Student: The target is adenosylcobinamide kinase/adenosylcobinamide-phosphate guanylyltransferase from Bacillaceae.

Target sequence: MQLVIGGAFSGKRKWVRETYGNCSWISAYNGDRIEDWETKWEKNTTLVLEGWEQWISSELEKGDTINEIRNEINVFFLRLLEEERNRNSQITLIMLEIGKGIVPLQKDERSLRDLSGWIAQDAASLSTEVYYMWNGLSKRMK

Starting minibinder: SFSFLTKKQLKKQKEYQKIAKEFLKENGYPEKYEDFLEMIHFSLLKMTEEELEKALKEFIEIIKNQ

Computed backbone of the complex, before any changes:
Amino acid sequence: MQLVIGGAFSGKRKWVRETYGNCSWISAYNGDRIEDWETKWEKNTTLVLEGWEQWISSELEKGDTINEIRNEINVFFLRLLEEERNRNSQITLIMLEIGKGIVPLQKDERSLRDLSGWIAQDAASLSTEVYYMWNGLSKRMK
Amino acid sequence: SFSFLTKKQLKKQKEYQKIAKEFLKENGYPEKYEDFLEMIHFSLLKMTEEELEKALKEFIEIIKNQ
């Protein structure tokens, strides 16, 4: 499993498209539900999951605790790893490095930033490759 | 359970996605939708329509100054 992480305007989506041939995309930005990942994963494609901050933000809105959300996502990562082996295909996670947003609208902005950071650390620990995107460039970190 | 939205939440999300995409297109930036969502960091569900419009206007000013 690979992790691609970087800030806004870092070129994450373009780099993933150019690096991994045919991809099956699950994007929170398009309103895709993460639970649809198995049905949307086409044969012989890399599964790409992006917009994790959007899904995490939605879970925080439902009133789940930070620990509950982190644990659920870690269980989900273990399911992704199992299915990666079963399909003999690869999974790429694209994660936003949280900075200051243009509209600081939410009282739990610190919770989102902290939780997203911890989830990115968990993803990095479970991934065999980690890439940091900066100004359209990639640096392999793991 | 992880990632289930209500029918009402889905309707709001789709409506706001449409507003944002149309606004960006009308201002000459139809390809910047995902970049906009990355810069607000939060789910569109956390916004009012007035907040969304303000955020879109601010985003346009940011990208024009690049």
């Amino acid at each position: 499993m690979q992790l691609v992480i970087g800030g806004a305007f870092s070129g994450k989506r373009k780099w993933v498209r150019e690096t991994y041939g045919n991809c099956s995309w699950i994007s929170a930005y398009n309103g895709d539900r993460i639970e649809d990942w198995e049905t949307k994963w086409e044969k012989n494609t890399t599964l790409v999951l992006e917009g994790w901050e959007q899904w995490i933000s939605s879970e925080l809105e439902k009133g789940d605790t930070i620990n509950e959300i982190r644990n659920e996502i870690n269980v989900f990562f273990l399911r992704l790893l199992e299915e990666e082996r079963n399909r003999n295909s690869q999974i790429t996670l694209i994660m936003l490095e949280i900075g200051k947003g243009i509209v600081p609208l939410q009282k739990d902005e610190r919770s989102l930033r902290d939780l997203s950071g911890w989830i990115a650390q968990d993803a990095a620990s479970l991934s065999t490759e980690v890439y940091y995107m900066w100004n359209g460039l990639s640096k392999r970190m793991k | 359970s992880f990632s289930f939205l209500t029918k009402k939440q889905l309707k709001k999300q789709k409506e706001y996605q449409k507003i944002a995409k149309e606004f960006l297109k009308e201002n000459g930036y139809p390809e910047k939708y995902e970049d906009f969502l990355e810069m607000i960091h939060f789910s569109l569900l956390k916004m009012t329509e007035e907040e969304l419009e303000k955020a879109l206007k601010e985003f346009i000013e940011i990208i024009k100054n690049q």

Tutor: Every structure and outcome here is a computed prediction, not a measurement.

Student: The first round makes Phe42Leu, in the binder's loop after helix 2. What happens?

Tutor: It is predicted to be neutral, so the starting design remains the reference, the best so far. The backbone hydrogen bond to target Gln54 goes, and leucine only grazes the target, while binder Ile40 gains contact with target Val103, perhaps compensating.

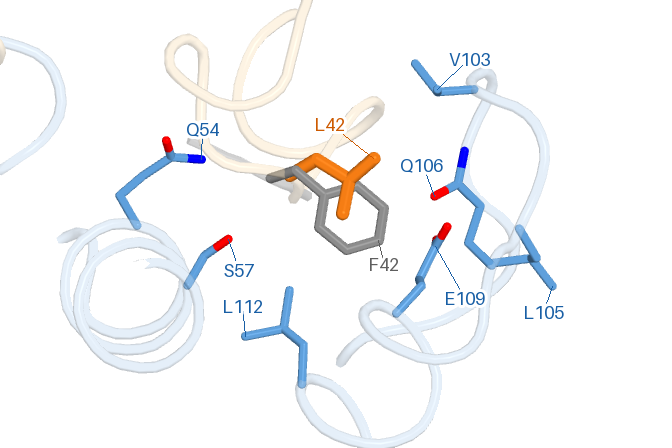
Phe42Leu near target Gln54, Ser57 and Leu112, with the old side chain gray, the new one orange and target residues blue. In every panel, a dashed line is a polar contact in that particular model; a bond that most other predictions lack is treated as absent in the text.

Student: What about Ala55Arg, in helix 3?

Tutor: Computed binding holds level. Alanine rests against target Val103, whereas arginine just brushes target Gln106, and binder Met39 loses contact with target Phe9. The added charge finds no firm partner.

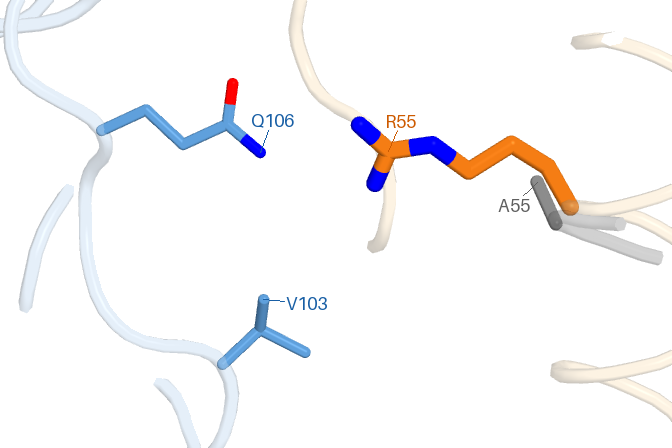
Ala55Arg beside target Val103 and Gln106.

Student: And His41Val, back in the loop?

Tutor: This too is predicted to be neutral. Histidine lies against target Ile98, Gly99 and Lys100, contacts the smaller valine gives up. Binder Glu38 loses target Tyr29 and binder Phe42 its bond to target Gln54, though binder Gln17 gains a hydrogen bond to the backbone of target Ala28.

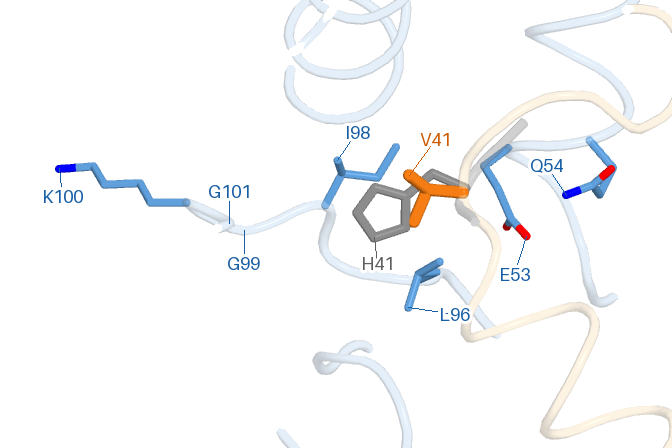
His41Val with target Leu96, Ile98, Gly99 and Lys100.

Student: How does Phe36Val fare, in helix 2?

Tutor: The modelled interface deteriorates. The ring meets target Ile102, a hydrophobic contact that valine may be too short to keep. That is an inference, since the variant cannot be placed reliably on the target.

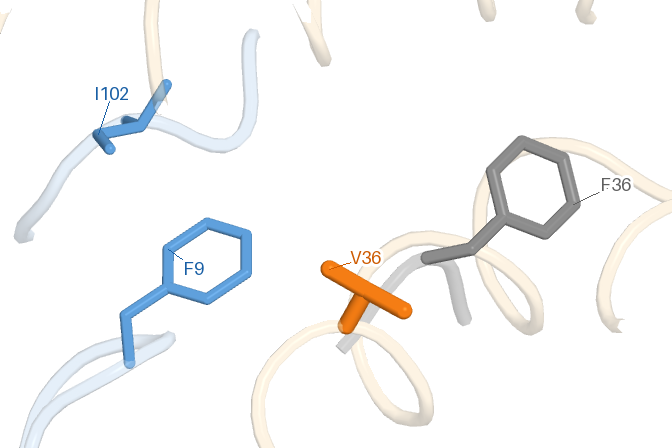
Phe36Val near target Phe9 and Ile102.

Student: What does Glu34Tyr do in the same helix?

Tutor: Computed binding goes down sharply. Glutamate lies against target Arg13 and Tyr29, where its negative charge probably suits the arginine. Tyrosine is bulkier and uncharged, and no dependable bound arrangement emerges.

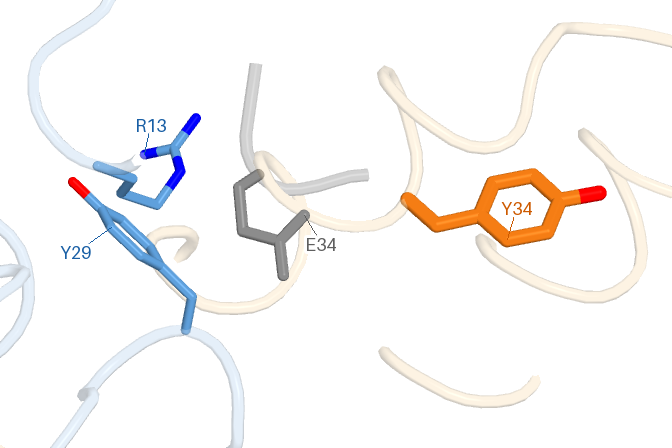
Glu34Tyr laid onto the earlier design's pose, with target Arg13 and Tyr29.

Student: And Glu38Leu, one turn along?

Tutor: It is predicted to be strongly deleterious. Glutamate forms salt bridges with target Lys12 and Arg13 while fitting against target Ala8, Tyr29 and Leu96. The variant's placement is uncertain, but leucine cannot pair with those positive charges, which likely explains the loss.

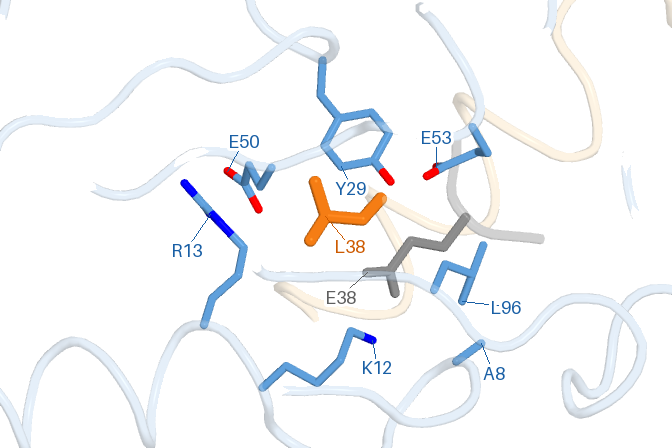
Glu38Leu among target Ala8, Lys12, Arg13, Tyr29 and Leu96.

Student: What comes of Ser43Ala, in the following loop?

Tutor: Computed binding goes down. Serine sits against target Ser57, with a backbone hydrogen bond to it. Alanine could in principle keep that bond, and without a trustworthy model of the variant, the cause stays unclear.

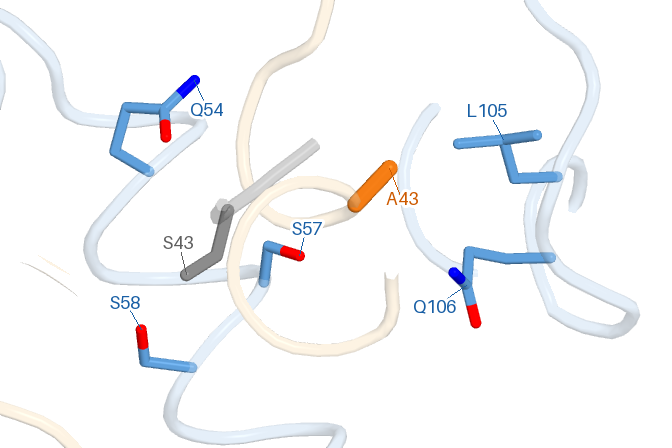
Ser43Ala superimposed on the earlier design's pose, with target Gln54, Ser57 and Ser58.

Student: How about Tyr33Pro, in helix 2?

Tutor: The edit is predicted to be deleterious. The binder's tyrosine leans on target Tyr29 and hydrogen-bonds to its backbone. Proline lacks both the aromatic ring and the hydroxyl and may distort the helix, though how this variant sits is unresolved.

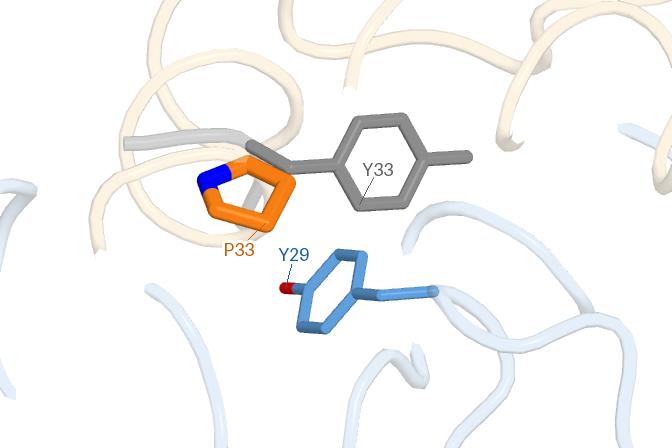
Tyr33Pro beside target Tyr29.

Student: And Leu37Glu, also in helix 2?

Tutor: The modelled interface deteriorates, with no clear binding position. Leucine also rests on target Tyr29, whose ring probably prefers a hydrophobic neighbour to a carboxylate that is costly to pull out of water.

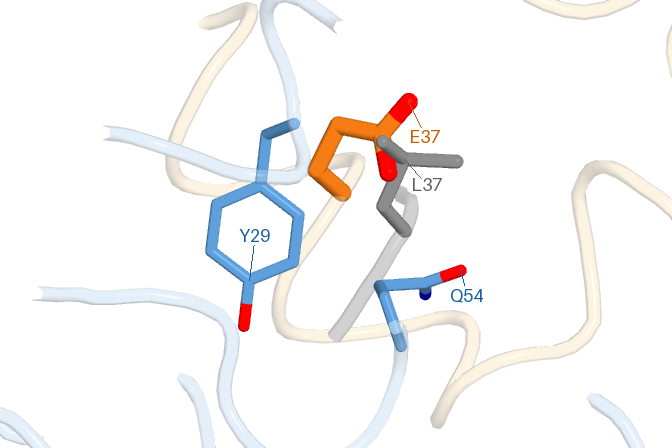
Leu37Glu near target Tyr29 and Gln54.

Student: What follows from Leu44His, in the loop?

Tutor: Computed binding is essentially unchanged. Leucine only skims target Gln54, and histidine finds no lasting partner. Binder Phe42 and Ser43 lose their backbone hydrogen bonds to the target, possibly offset by a new bond from binder Gln9 to target Glu61.

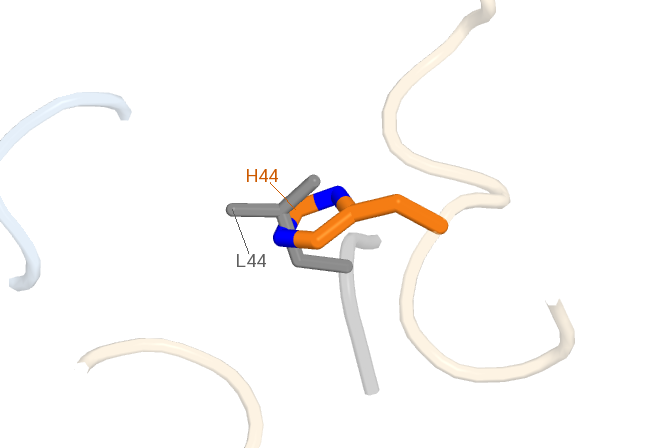
Leu44His, with no target residue close enough to draw.

Student: What about Phe59Ile, in helix 3?

Tutor: It is predicted to be neutral, and the reference is still the starting design. Phenylalanine touches target Phe9 and Ile102, while isoleucine holds neither steadily, so those contacts seem dispensable.

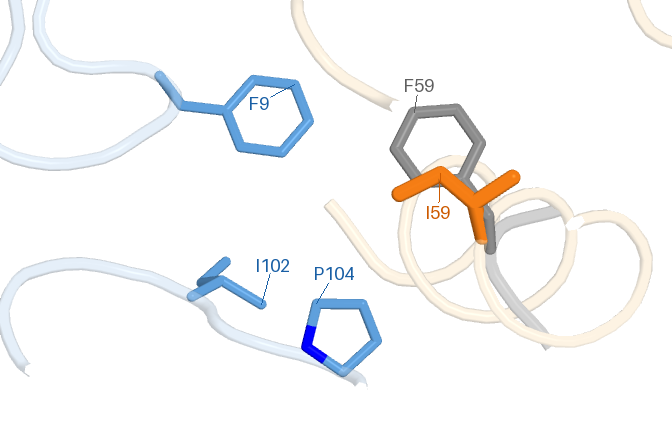
Phe59Ile with target Phe9, Ile102 and Pro104.

Student: And Ser3Gly, in the binder's N-terminal loop?

Tutor: The modelled interface improves greatly, and this becomes the reference. Serine hardly reaches target Glu59 and Lys62, but glycine makes a backbone hydrogen bond to that glutamate. Binder Ser1 adds one to target Lys62, and binder Phe2 settles against target Trp55. Glycine allows backbone angles that other residues disfavor, which may let the whole tail fit more closely.

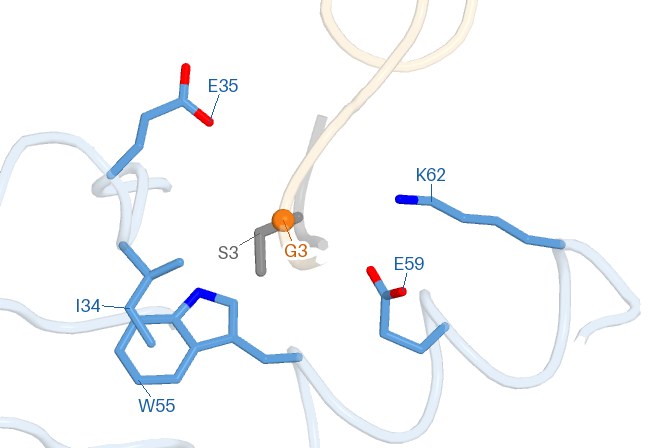
Ser3Gly near target Trp55, Glu59 and Lys62.

Student: With Gly3 carried forward, what does Leu45Val do in the loop after helix 2?

Tutor: Computed binding goes down. Leucine lightly touches target Ser58 and Glu61, and valine only the former. Yet binder Gln17 gains a hydrogen bond to the backbone of target Tyr29, and binder Lys46 meets target Ser57, so the contacts do not readily explain the decline.

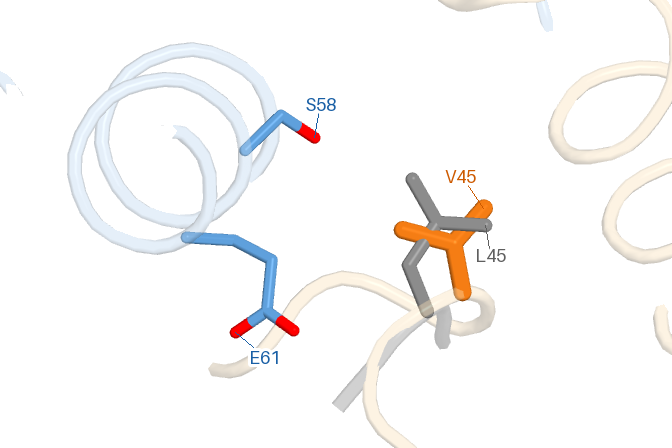
Leu45Val beside target Ser58 and Glu61.

Student: How does Phe4Lys fare, in the N-terminal loop?

Tutor: It is predicted to be neutral and is not kept. Both residues hydrogen-bond to target Lys62 through their backbone, which may be why such different side chains serve about equally.

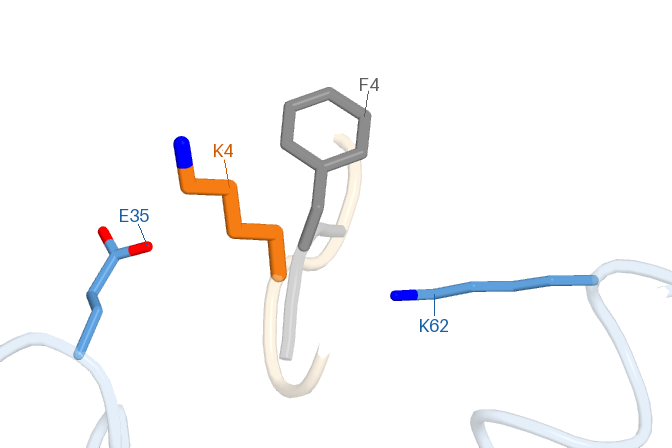
Phe4Lys with target Glu35 and Lys62.

Student: What about Glu34Val, in helix 2?

Tutor: The modelled interface deteriorates severely, leaving no reliable placement. Small valine and large tyrosine both fare badly in place of the glutamate beside target Arg13 and Tyr29, which points to the lost charge more than to size.

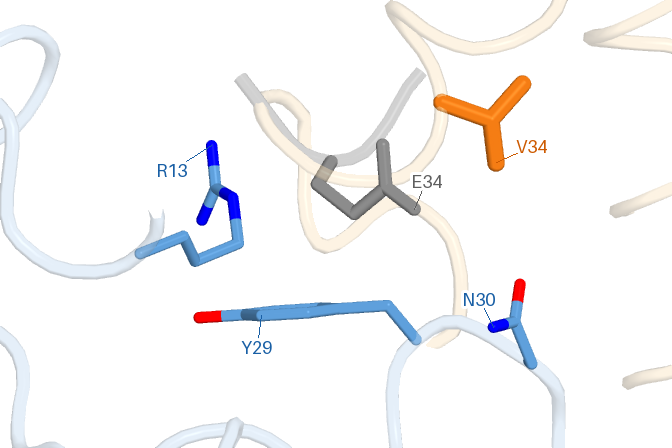
Glu34Val laid onto the earlier design's pose, with target Arg13, Tyr29 and Asn30.

Student: And Gln17Ile, in helix 1?

Tutor: Computed binding goes up substantially, giving a new reference. Glutamine has only glancing contact with the target loop from Ala28 to Gly31, whereas isoleucine nestles against its Asn30. Binder His41 also gains a hydrogen bond to target Glu109. A stiffer, nonpolar side chain may seat better here, apparently outweighing the lost backbone bonds from binder Leu37 and Met39 to target Gln54 and Ile102, respectively, and binder Glu58's lost contact with target Ile102.

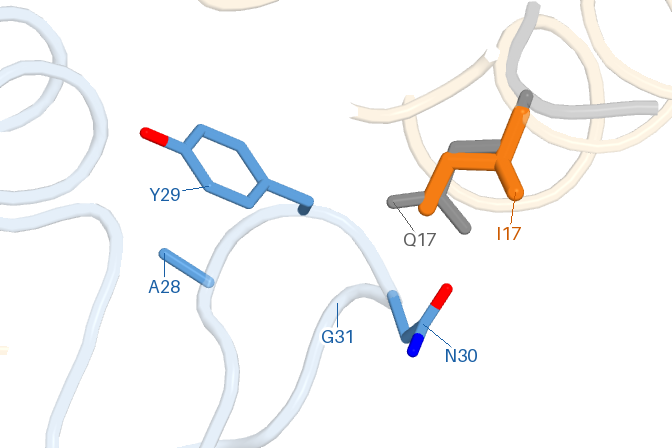
Gln17Ile alongside target Ala28, Tyr29, Asn30 and Gly31.

Student: With Gly3 and Ile17 in place, what does Leu52Asn do in helix 3?

Tutor: It is predicted to be highly deleterious. Neither residue keeps contact with the target, yet binder Ser1 loses its bond to target Lys62, and binder Ile62 parts from target Ile102. Leucine may support the binder's own hydrophobic core, which polar asparagine would unsettle.

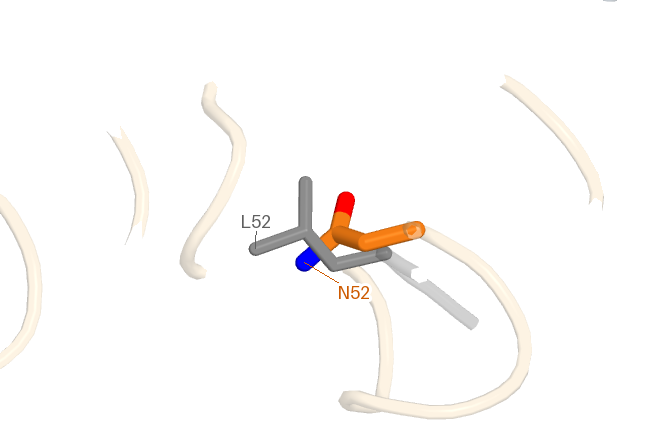
Leu52Asn, with no target residue near enough to show.

Student: And Ile17Lys, in helix 1?

Tutor: Computed binding goes down steeply. Lysine hydrogen-bonds to target Asn30, including its backbone, but binder Lys21 loses its own bond to that residue. Binder Ser1 also lets go of target Lys62, and binder Phe42 of target Lys107. Since glutamine and lysine both trail isoleucine, compact nonpolar contact seems worth more here than hydrogen bonding.

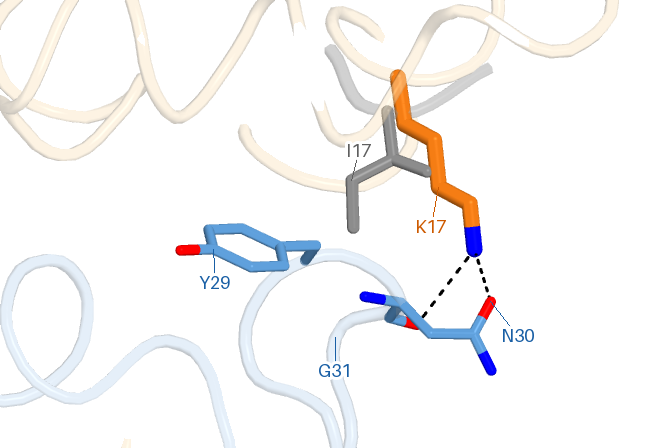
Ile17Lys near target Tyr29, Asn30 and Gly31.

Student: Which design comes out best overall?

Tutor: The one carrying Ser3Gly and Gln17Ile. Its computed binding is far above that of the start, and its interface is modelled with confidence.

Final sequence: SFGFLTKKQLKKQKEYIKIAKEFLKENGYPEKYEDFLEMIHFSLLKMTEEELEKALKEFIEIIKNQ

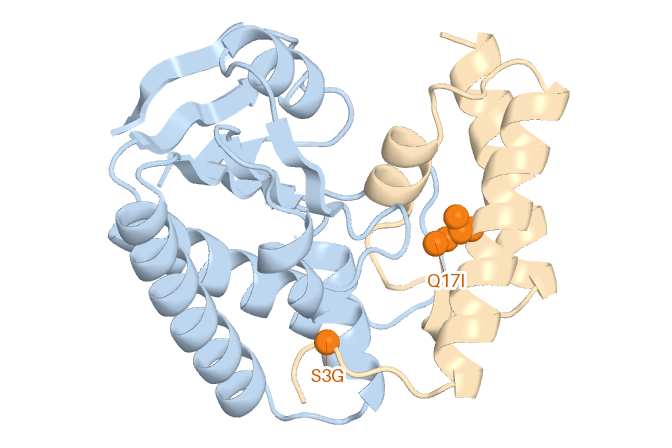
The whole final complex, with the target pale blue, the binder pale orange and the changes Ser3Gly and Gln17Ile as orange spheres.

Student: So what does this target want from a binder?

Tutor: The predictions favor a helix 2 with glutamates at binder positions 34 and 38, facing the positive patch of target Lys12 and Arg13. Around them they favor aromatic or hydrophobic side chains: binder Tyr33 and Leu37 against target Tyr29, and phenylalanine over valine at 36. They also favor glycine at binder position 3, where the tail's backbone meets target Glu59 and Lys62, and isoleucine at 17 against target Asn30.

Binder positions 4, 41, 42, 44, 55 and 59 each tolerate the one replacement tried. The predictions argue against removing either glutamate's charge, placing proline at 33 or a charge at 17 or 37, trimming binder Ser43 or Leu45, and making binder Leu52 polar, even though it has no steady contact with the target.